# Mutating a helical minibinder against an EfeO-type cupredoxin-like domain

The target, an EfeO-type cupredoxin-like domain-containing protein: MTAAPATASPTVAVTDTPAPTETSAPVTETATPSPTNGGGQSVTIDLVAENVAFDTGTLTVPSGAEVTVSFDNRDSVPHNLAVYETVSADNPVFVGEIFSGPAQMTYTFTAPGEPGIYFFRCDVHPQQMTGDFIVE

The starting binder, an 84-residue minibinder: QLEERKKALKRRVLEEFGMSEEEYEEYVAEGERYQNYVRTNTPTSSGSYSFIAGAILAMEQTLESGLFEDPENIFEILVRYMRQ

This is the structural model for those sequences.
Amino acid sequence: MTAAPATASPTVAVTDTPAPTETSAPVTETATPSPTNGGGQSVTIDLVAENVAFDTGTLTVPSGAEVTVSFDNRDSVPHNLAVYETVSADNPVFVGEIFSGPAQMTYTFTAPGEPGIYFFRCDVHPQQMTGDFIVE
Amino acid sequence: QLEERKKALKRRVLEEFGMSEEEYEEYVAEGERYQNYVRTNTPTSSGSYSFIAGAILAMEQTLESGLFEDPENIFEILVRYMRQ
Repeated sequence: MTAAPATASPTVAVTDTPAPTETSAPVTETATPSPTNGGGQSVTIDLVAENVAFDTGTLTVPSGAEVTVSFDNRDSVPHNLAVYETVSADNPVFVGEIFSGPAQMTYTFTAPGEPGIYFFRCDVHPQQMTGDFIVE
Repeated sequence: QLEERKKALKRRVLEEFGMSEEEYEEYVAEGERYQNYVRTNTPTSSGSYSFIAGAILAMEQTLESGLFEDPENIFEILVRYMRQ
């Protein structure tokens, strides 16, 4: 399998089909389910933690999307990003590694398939660093 | 007082997870190496070993940050992670 000259870190698994992605690719209507759930969208989010606060209270992604979060911890204390089904934080969707800054980390995970309002927070500072993780 | 809080934290982790003192120190050392790596790179989060090491180091660093910082929520997250 020859690595295509793809964007940074495609990795992987692609094959000899250089052709434009046609029927699977029109994901501009992400609310409409495709025949294959695994063919969903990818989304990249920039998130900053500074002064024990996230720079936004809302993150929005398509249902079932592969989410990449570019997380910039500008503080010298530990932070992470974690996503839960509800504010009780009993049912995790994703729990990112905890690390101190100044430093950056890339988190990757699959968004829930069920549209709705989920919850994100820093697990170190759950009172101060929270927000809505909106799945559409 | 910091040293005593760190010893109490360590004891609690050893007891909760059946971890030896040597294993704990290995996680702390790995956490420090990983944090230095993160400082000079932008890694993709992955791997259960990095998570445990990161959480343990973060609990110690939270104690170092000040009297009002409490690592309890990190400890609870680590318990949940280790139970899966």

The site was a stretch of β-strands and neighbouring loops. Target residues Val95 to Glu97 and Gln104 to Tyr107 formed the strand portion, with Ile98 and Phe99 in the loop between them. Further loops contributed Pro78, Ala89 and Asp123 to Pro126.

In the starting model, Tyr34 and Val38 on binder helix 2 lay against target Met105, and the following loop made backbone hydrogen bonds to target Thr106. On binder helix 3, Phe51 covered target Val95 to Glu97. Helix 4 reached the target's Asp123 to Pro126 loop and Ala89.

Every structure and effect here was computed, by comparing predicted interfaces, and none was measured. Each variant was made from the best design up to that point, called the baseline.

## 1. V38E

Binder Val38, on helix 2, rested against target Phe99 and Met105. After V38E, the binder was predicted to hold the target more loosely than the baseline did, and the mutation was dropped.

The glutamate found no stable partner and the binder shifted. Its Tyr34 came away from target Met105, and its Thr42 from both Gln104 and Met105. A carboxylate is costly to strip of water, and this greasy patch probably offered nothing in return.

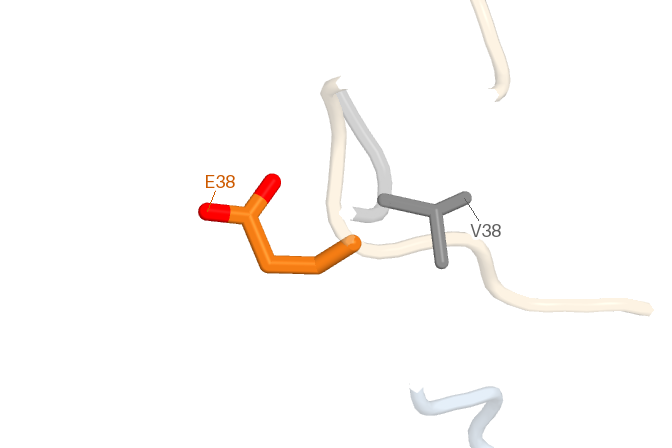
V38E, with no target residue near enough to draw; in the close-ups the old side chain is gray, the new one orange and target residues blue. Throughout, dashed lines are the polar contacts of just the one model drawn; the text follows the consensus of the predictions, so the two can differ.

## 2. S45Q

Binder Ser45, in the loop after helix 2, touched target Glu97, Met105 and Tyr107 and made a backbone hydrogen bond with Thr106. With S45Q, predicted binding was better, and this variant became the baseline.

The glutamine lay against target Phe94, Gly96, Glu97 and Tyr107 and hydrogen-bonded to the backbone of Val95 and Glu97. Its own backbone now paired with Thr108 as well as Thr106. Elsewhere, binder Thr44 met target Thr106, binder Ser46 bonded to target Thr108, and binder Gln61 reached target Pro78. The longer amide may have helped seat the loop across both strands in this pose.

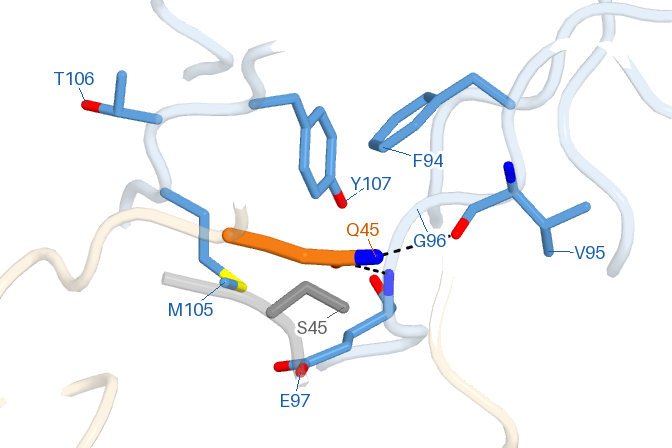
S45Q among target Phe94 to Glu97 and Met105 to Tyr107.

## 3. N73L

Binder Asn73, on helix 4, sat against target Pro126 in the baseline. The N73L variant's predicted engagement with the target faded sharply, and it was set aside.

The model could not place this binder with confidence, so there were no new contacts to interpret. Asn73 had bonded to the backbone of target Asp123 in the starting design, which suggests that this loop suits a polar amide. Leucine is similar in size, but its side chain cannot make hydrogen bonds.

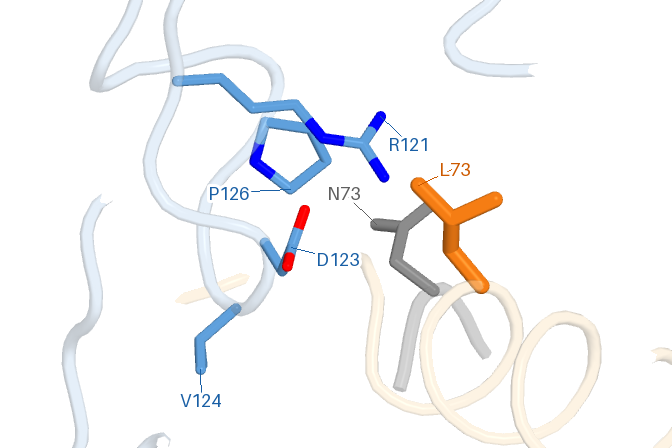
N73L laid onto the earlier pose, beside target Arg121, Asp123, Val124 and Pro126.

## 4. S48W

Binder Ser48, on helix 3, made a hydrogen bond to the backbone of target Val95. The computed verdict on S48W was strongly detrimental, so the serine stayed.

Again no reliable pose emerged. A serine close enough to bond to a strand's backbone probably has little space around it. Tryptophan would both remove the hydroxyl and force a large ring into that space, and this one variant could not separate the two effects.

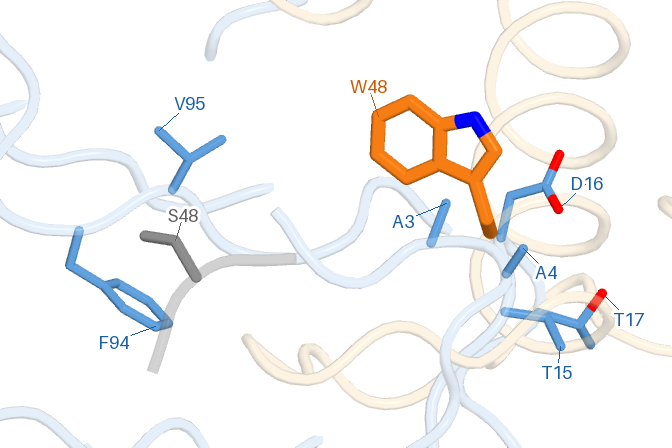
S48W laid onto the earlier pose, with target Phe94, Val95 and N-terminal residues including Thr15 to Thr17.

## 5. R80N

Binder Arg80, on helix 4, hydrogen-bonded to the backbone of target Ala89. With R80N, affinity was expected to decrease, and the baseline was unchanged.

Asparagine made no lasting contact, most likely because it was too short to span the gap. The bond from binder Ser46 to target Thr108 also disappeared, as did the contact between binder Gln61 and target Pro78, so the cost may not have been purely local.

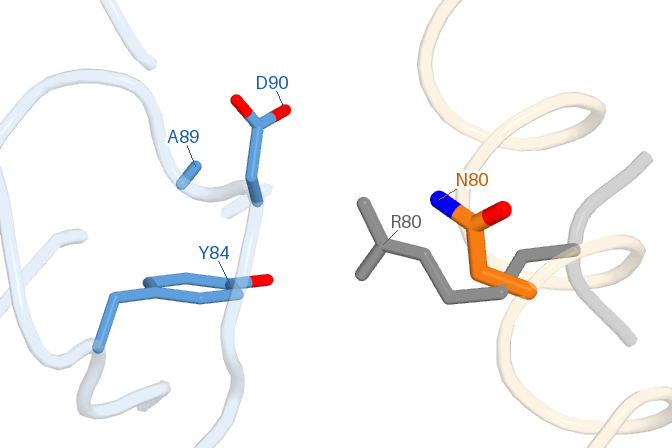
R80N near target Tyr84, Ala89 and Asp90.

## 6. P71V

Binder Pro71, on helix 4, had no consistent contact with the target. After P71V, the modelled binder held on more tightly than the baseline, and the mutation was carried forward with S45Q.

Valine did not engage the target either, but the pose moved. Binder Asp70 now lay against target Val124 and hydrogen-bonded to His125, while binder Asn73 bonded to the Val124 backbone. In exchange, binder Val38 left target Met105, binder Thr44 left target Thr106, and binder Gln45 lost its backbone pairing with target Thr108. Removing the proline ring plausibly let this end of helix 4 settle closer to the target loop.

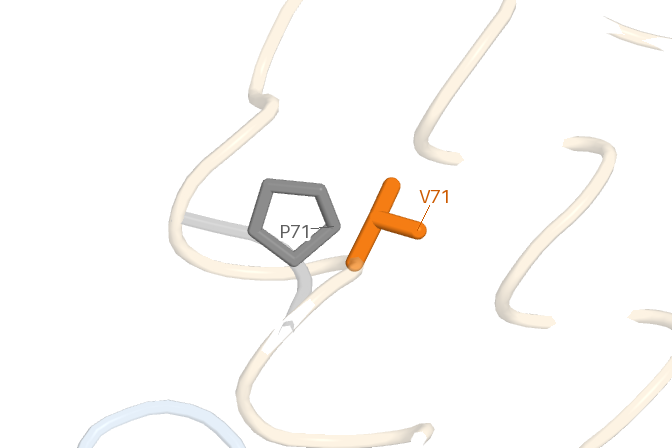
P71V, with no target residue close enough to be shown.

## 7. E30S

Binder Glu30, on helix 2, likewise had no regular partner on the target. With E30S, predicted binding was much worse, and the glutamate was retained.

The serine made no stable contact, the binder shifted, and its Tyr34, one turn along the helix, lost its hold on target Glu97 and Met105. Direct contacts did not explain this. Serine favors helices less than glutamate does, so the mutation may have weakened the support for Tyr34.

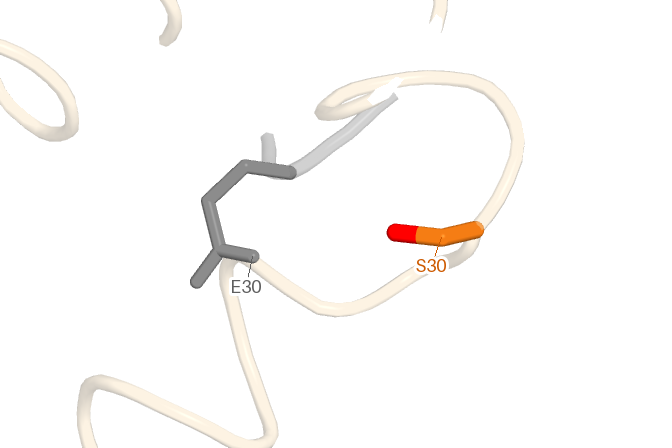
E30S, with no target residue within drawing range.

## 8. N41Q

Binder Asn41, in the loop after helix 2, only grazed target Gln104. The N41Q variant's computed engagement remained about steady, and it was not adopted.

Glutamine brushed the same residue, so the extra methylene apparently added little. Binder Tyr34 lost its hydrogen bond to target Glu97, and binder Gln45 lost its contact with target Phe94 and its bond to Val95, all without an evident penalty.

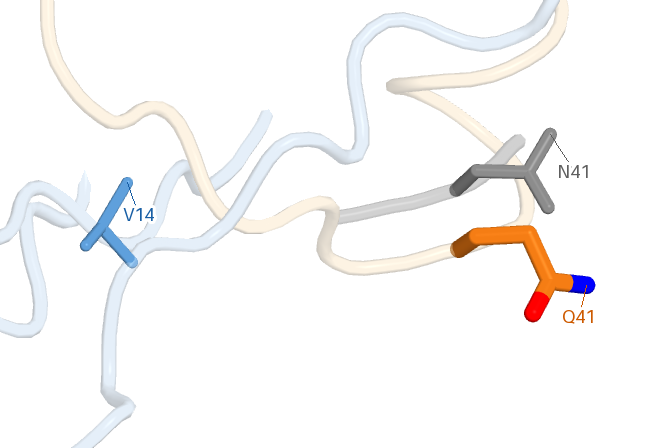
N41Q, shown with target Val14.

## 9. Q45S

Binder Gln45 lay against target Phe94, Gly96, Glu97 and Tyr107, bonded to the Val95 and Glu97 backbone, and paired with Thr106. Q45S, which restored the original serine, was predicted to be inconsequential, and glutamine stayed in the baseline.

Serine kept only the backbone pairing with target Thr106. The glutamine's earlier advantage therefore seemed to depend on context. Once P71V had altered the pose, the new helix 4 contacts may have made it less necessary.

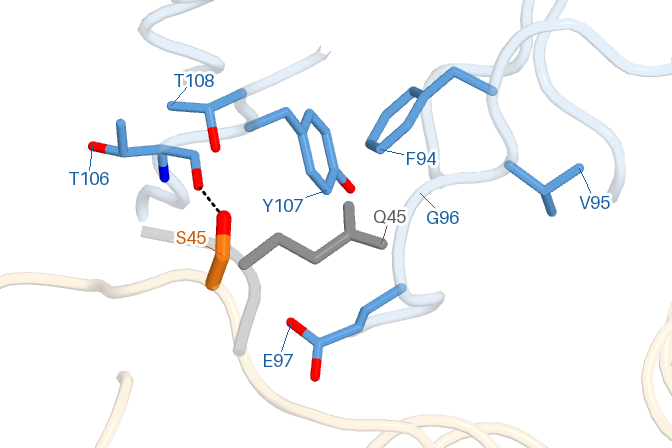
Q45S between target Phe94 to Glu97 and Thr106 to Thr108.

## 10. V38M

By this stage, binder Val38 touched only target Phe99. With V38M, predicted affinity increased greatly, and the variant became the baseline.

Methionine kept the contact with target Phe99 and extended to Ala103 and Met105. Its long, flexible, nonpolar chain probably filled a patch that valine could only partly cover and that glutamate had suited poorly. The gain came despite the loss of the hydrogen bond between binder Tyr34 and target Glu97.

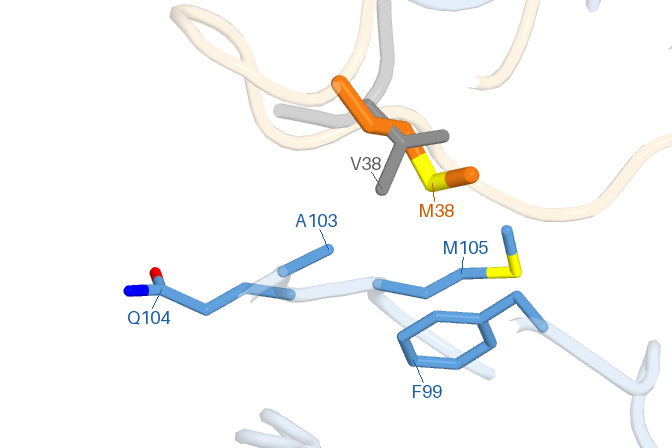
V38M against target Phe99, Ala103, Gln104 and Met105.

## 11. T42N

Binder Thr42, in the loop after helix 2, rested on target Gln104 and Met105. After T42N, the binder was predicted to hold on about as tightly as the baseline, so threonine remained.

Asparagine preserved both contacts and added hydrogen bonds to target Gln104 and Thr106 and to the backbone of Met105 and Thr106. Such bonds often just replace bonds to water, which may be why they brought no net gain.

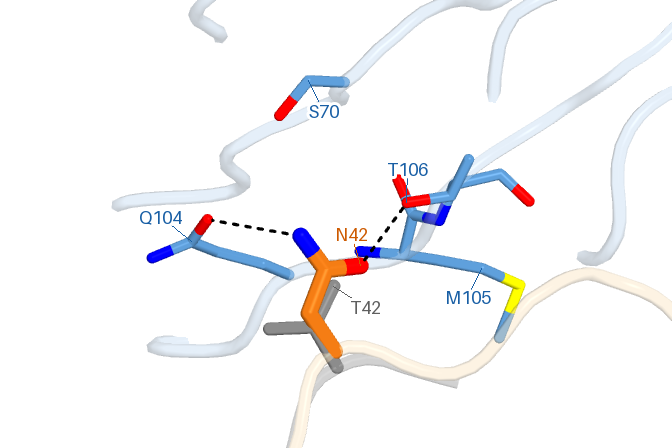
T42N with target Ser70, Gln104, Met105 and Thr106.

## 12. G54S

Binder Gly54, on helix 3, made only glancing contact with target Glu97 and Ile98. With G54S, computed binding was essentially unaffected, and the mutation was not kept.

The serine bonded to the backbone of target Ile98, and binder Tyr34 regained its bond to target Glu97, while binder Asn73 slipped off target Pro126. There seemed to be room for a hydroxyl, but little reward for it.

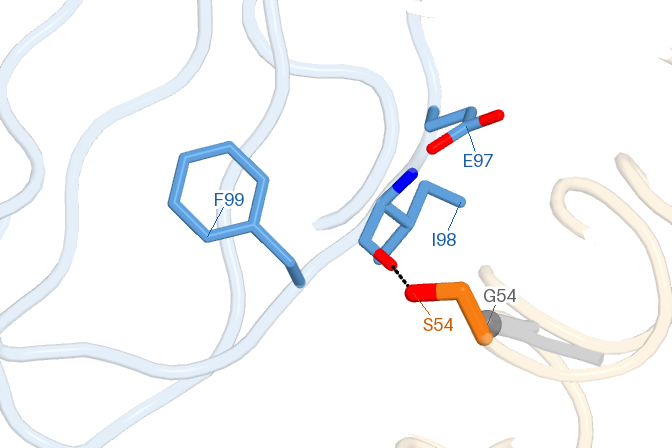
G54S beside target Glu97, Ile98 and Phe99.

## 13. M38R

Binder Met38 covered target Phe99, Ala103 and Met105. The M38R variant's predicted engagement held roughly steady, and methionine was left in place.

Arginine covered the same three residues. Its long aliphatic stem could presumably stand in for methionine while the charged tip stayed in solvent. Glutamate, tried on an earlier baseline, has a shorter stem and the opposite charge. Together, the variants suggested that nonpolar reach mattered most here.

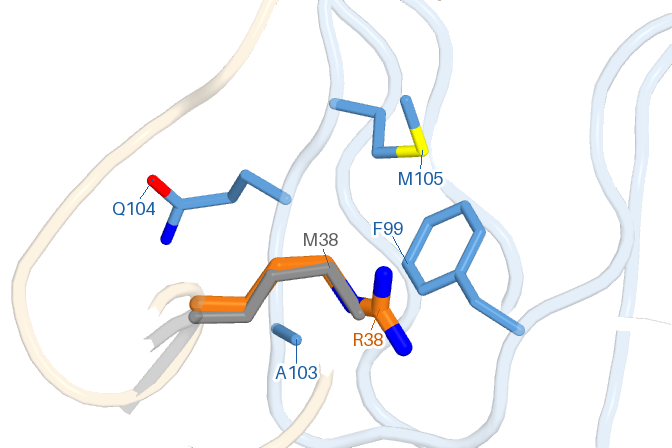
M38R against target Phe99, Ala103, Gln104 and Met105.

## 14. T44F

Binder Thr44, in the loop that ran along the target strand, touched target Thr106. The modelled verdict on T44F was detrimental, and it was discarded.

Phenylalanine lay on target Met105 and made backbone bonds with Gln104 and Thr106. The pose shifted, bringing binder Gln45 against target Thr106 and binder Ser46 against target Thr106 and Tyr107. However, binder Met38 and Thr42 both lost target Met105, and binder Pro43 lost its backbone bond to target Thr106. The ring seems to have pulled the loop out of register, displacing better contacts than it supplied.

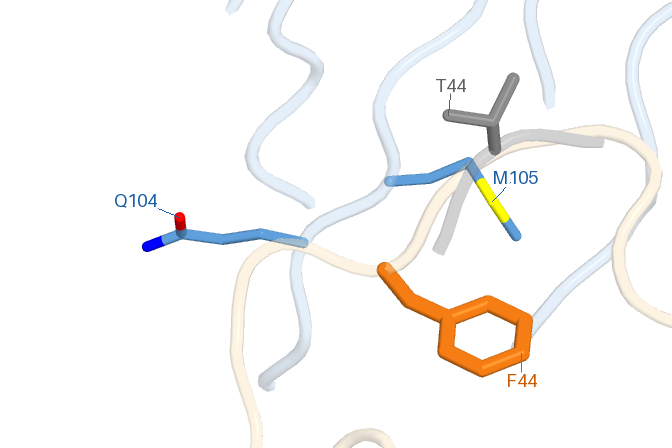
T44F next to target Gln104 and Met105.

## 15. Q35A

Binder Gln35, on helix 2, just brushed target Ser100. With Q35A, affinity was expected to stay about the same, and the baseline stood.

Alanine made no persistent contact, while binder Gln61 picked up a hydrogen bond to target Ser100. This peripheral side chain probably contributed little, and alanine sits comfortably in a helix.

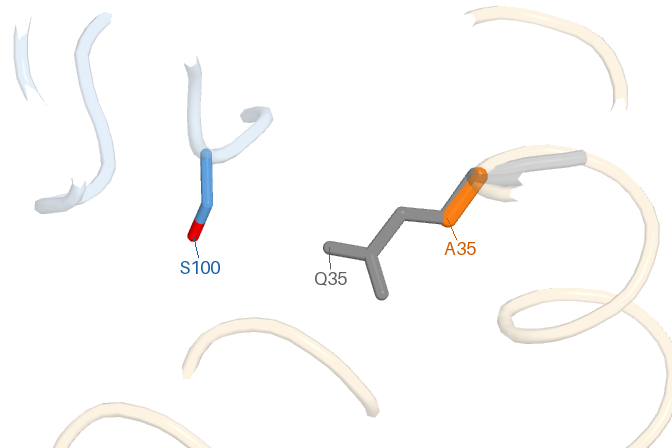
Q35A near target Ser100.

## 16. L67I

Binder Leu67, in the loop before helix 4, lightly touched target Val77. After L67I, the modelled binder held on about as tightly as the baseline, and leucine was kept.

Isoleucine made the same marginal contact. Moving a methyl branch apparently mattered little so near the rim of the interface.

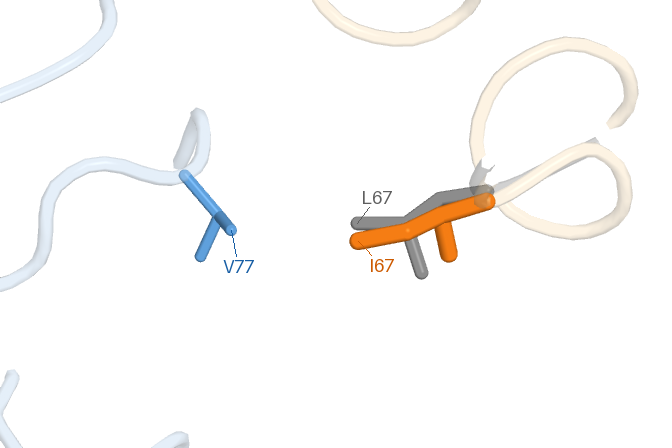
L67I near target Val77.

## What this target wants from a binder

The best design carried S45Q, P71V and V38M. Its interface was confidently modelled, and it was predicted to bind far better than the starting design.

Its sequence: QLEERKKALKRRVLEEFGMSEEEYEEYVAEGERYQNYMRTNTPTQSGSYSFIAGAILAMEQTLESGLFEDVENIFEILVRYMRQ

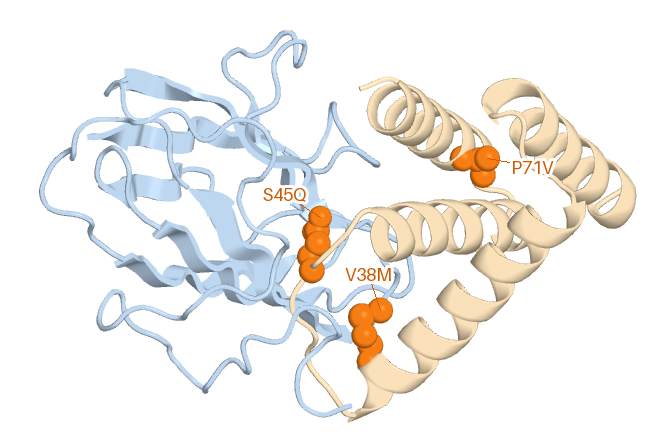
The final complex, with the target pale blue, the binder pale orange and the side chains that differ from the start as orange spheres.

The predictions favored a long side chain with a nonpolar stem at binder position 38, methionine or arginine, covering target Phe99, Ala103 and Met105. Valine did less well and glutamate was unfavorable. They also favored keeping the binder's 42 to 45 loop in register, paired by its backbone with target Thr106, without a bulky ring at 44. Glutamine at 45 helped initially, although serine later served about as well.

Along the target's Val95 to Glu97 strand, the models favored the small, polar binder Ser48 over tryptophan. On helix 4, they favored an amide at 73 for the target's Asp123 to Pro126 loop, arginine at 80 to reach target Ala89, and valine over proline at 71, which accompanied new contacts from binder Asp70 to target Val124 and His125. Binder Tyr34, Phe51, Ala58, Ile74 and Ile77 supplied further packing but were never mutated.

Extra hydrogen bonds at binder positions 42 and 54 and small changes at the rim brought no predicted gain. Residues away from the target still needed care, since the mutations at 30 and 71 both moved the pose, and the predictions clearly favored keeping Glu30.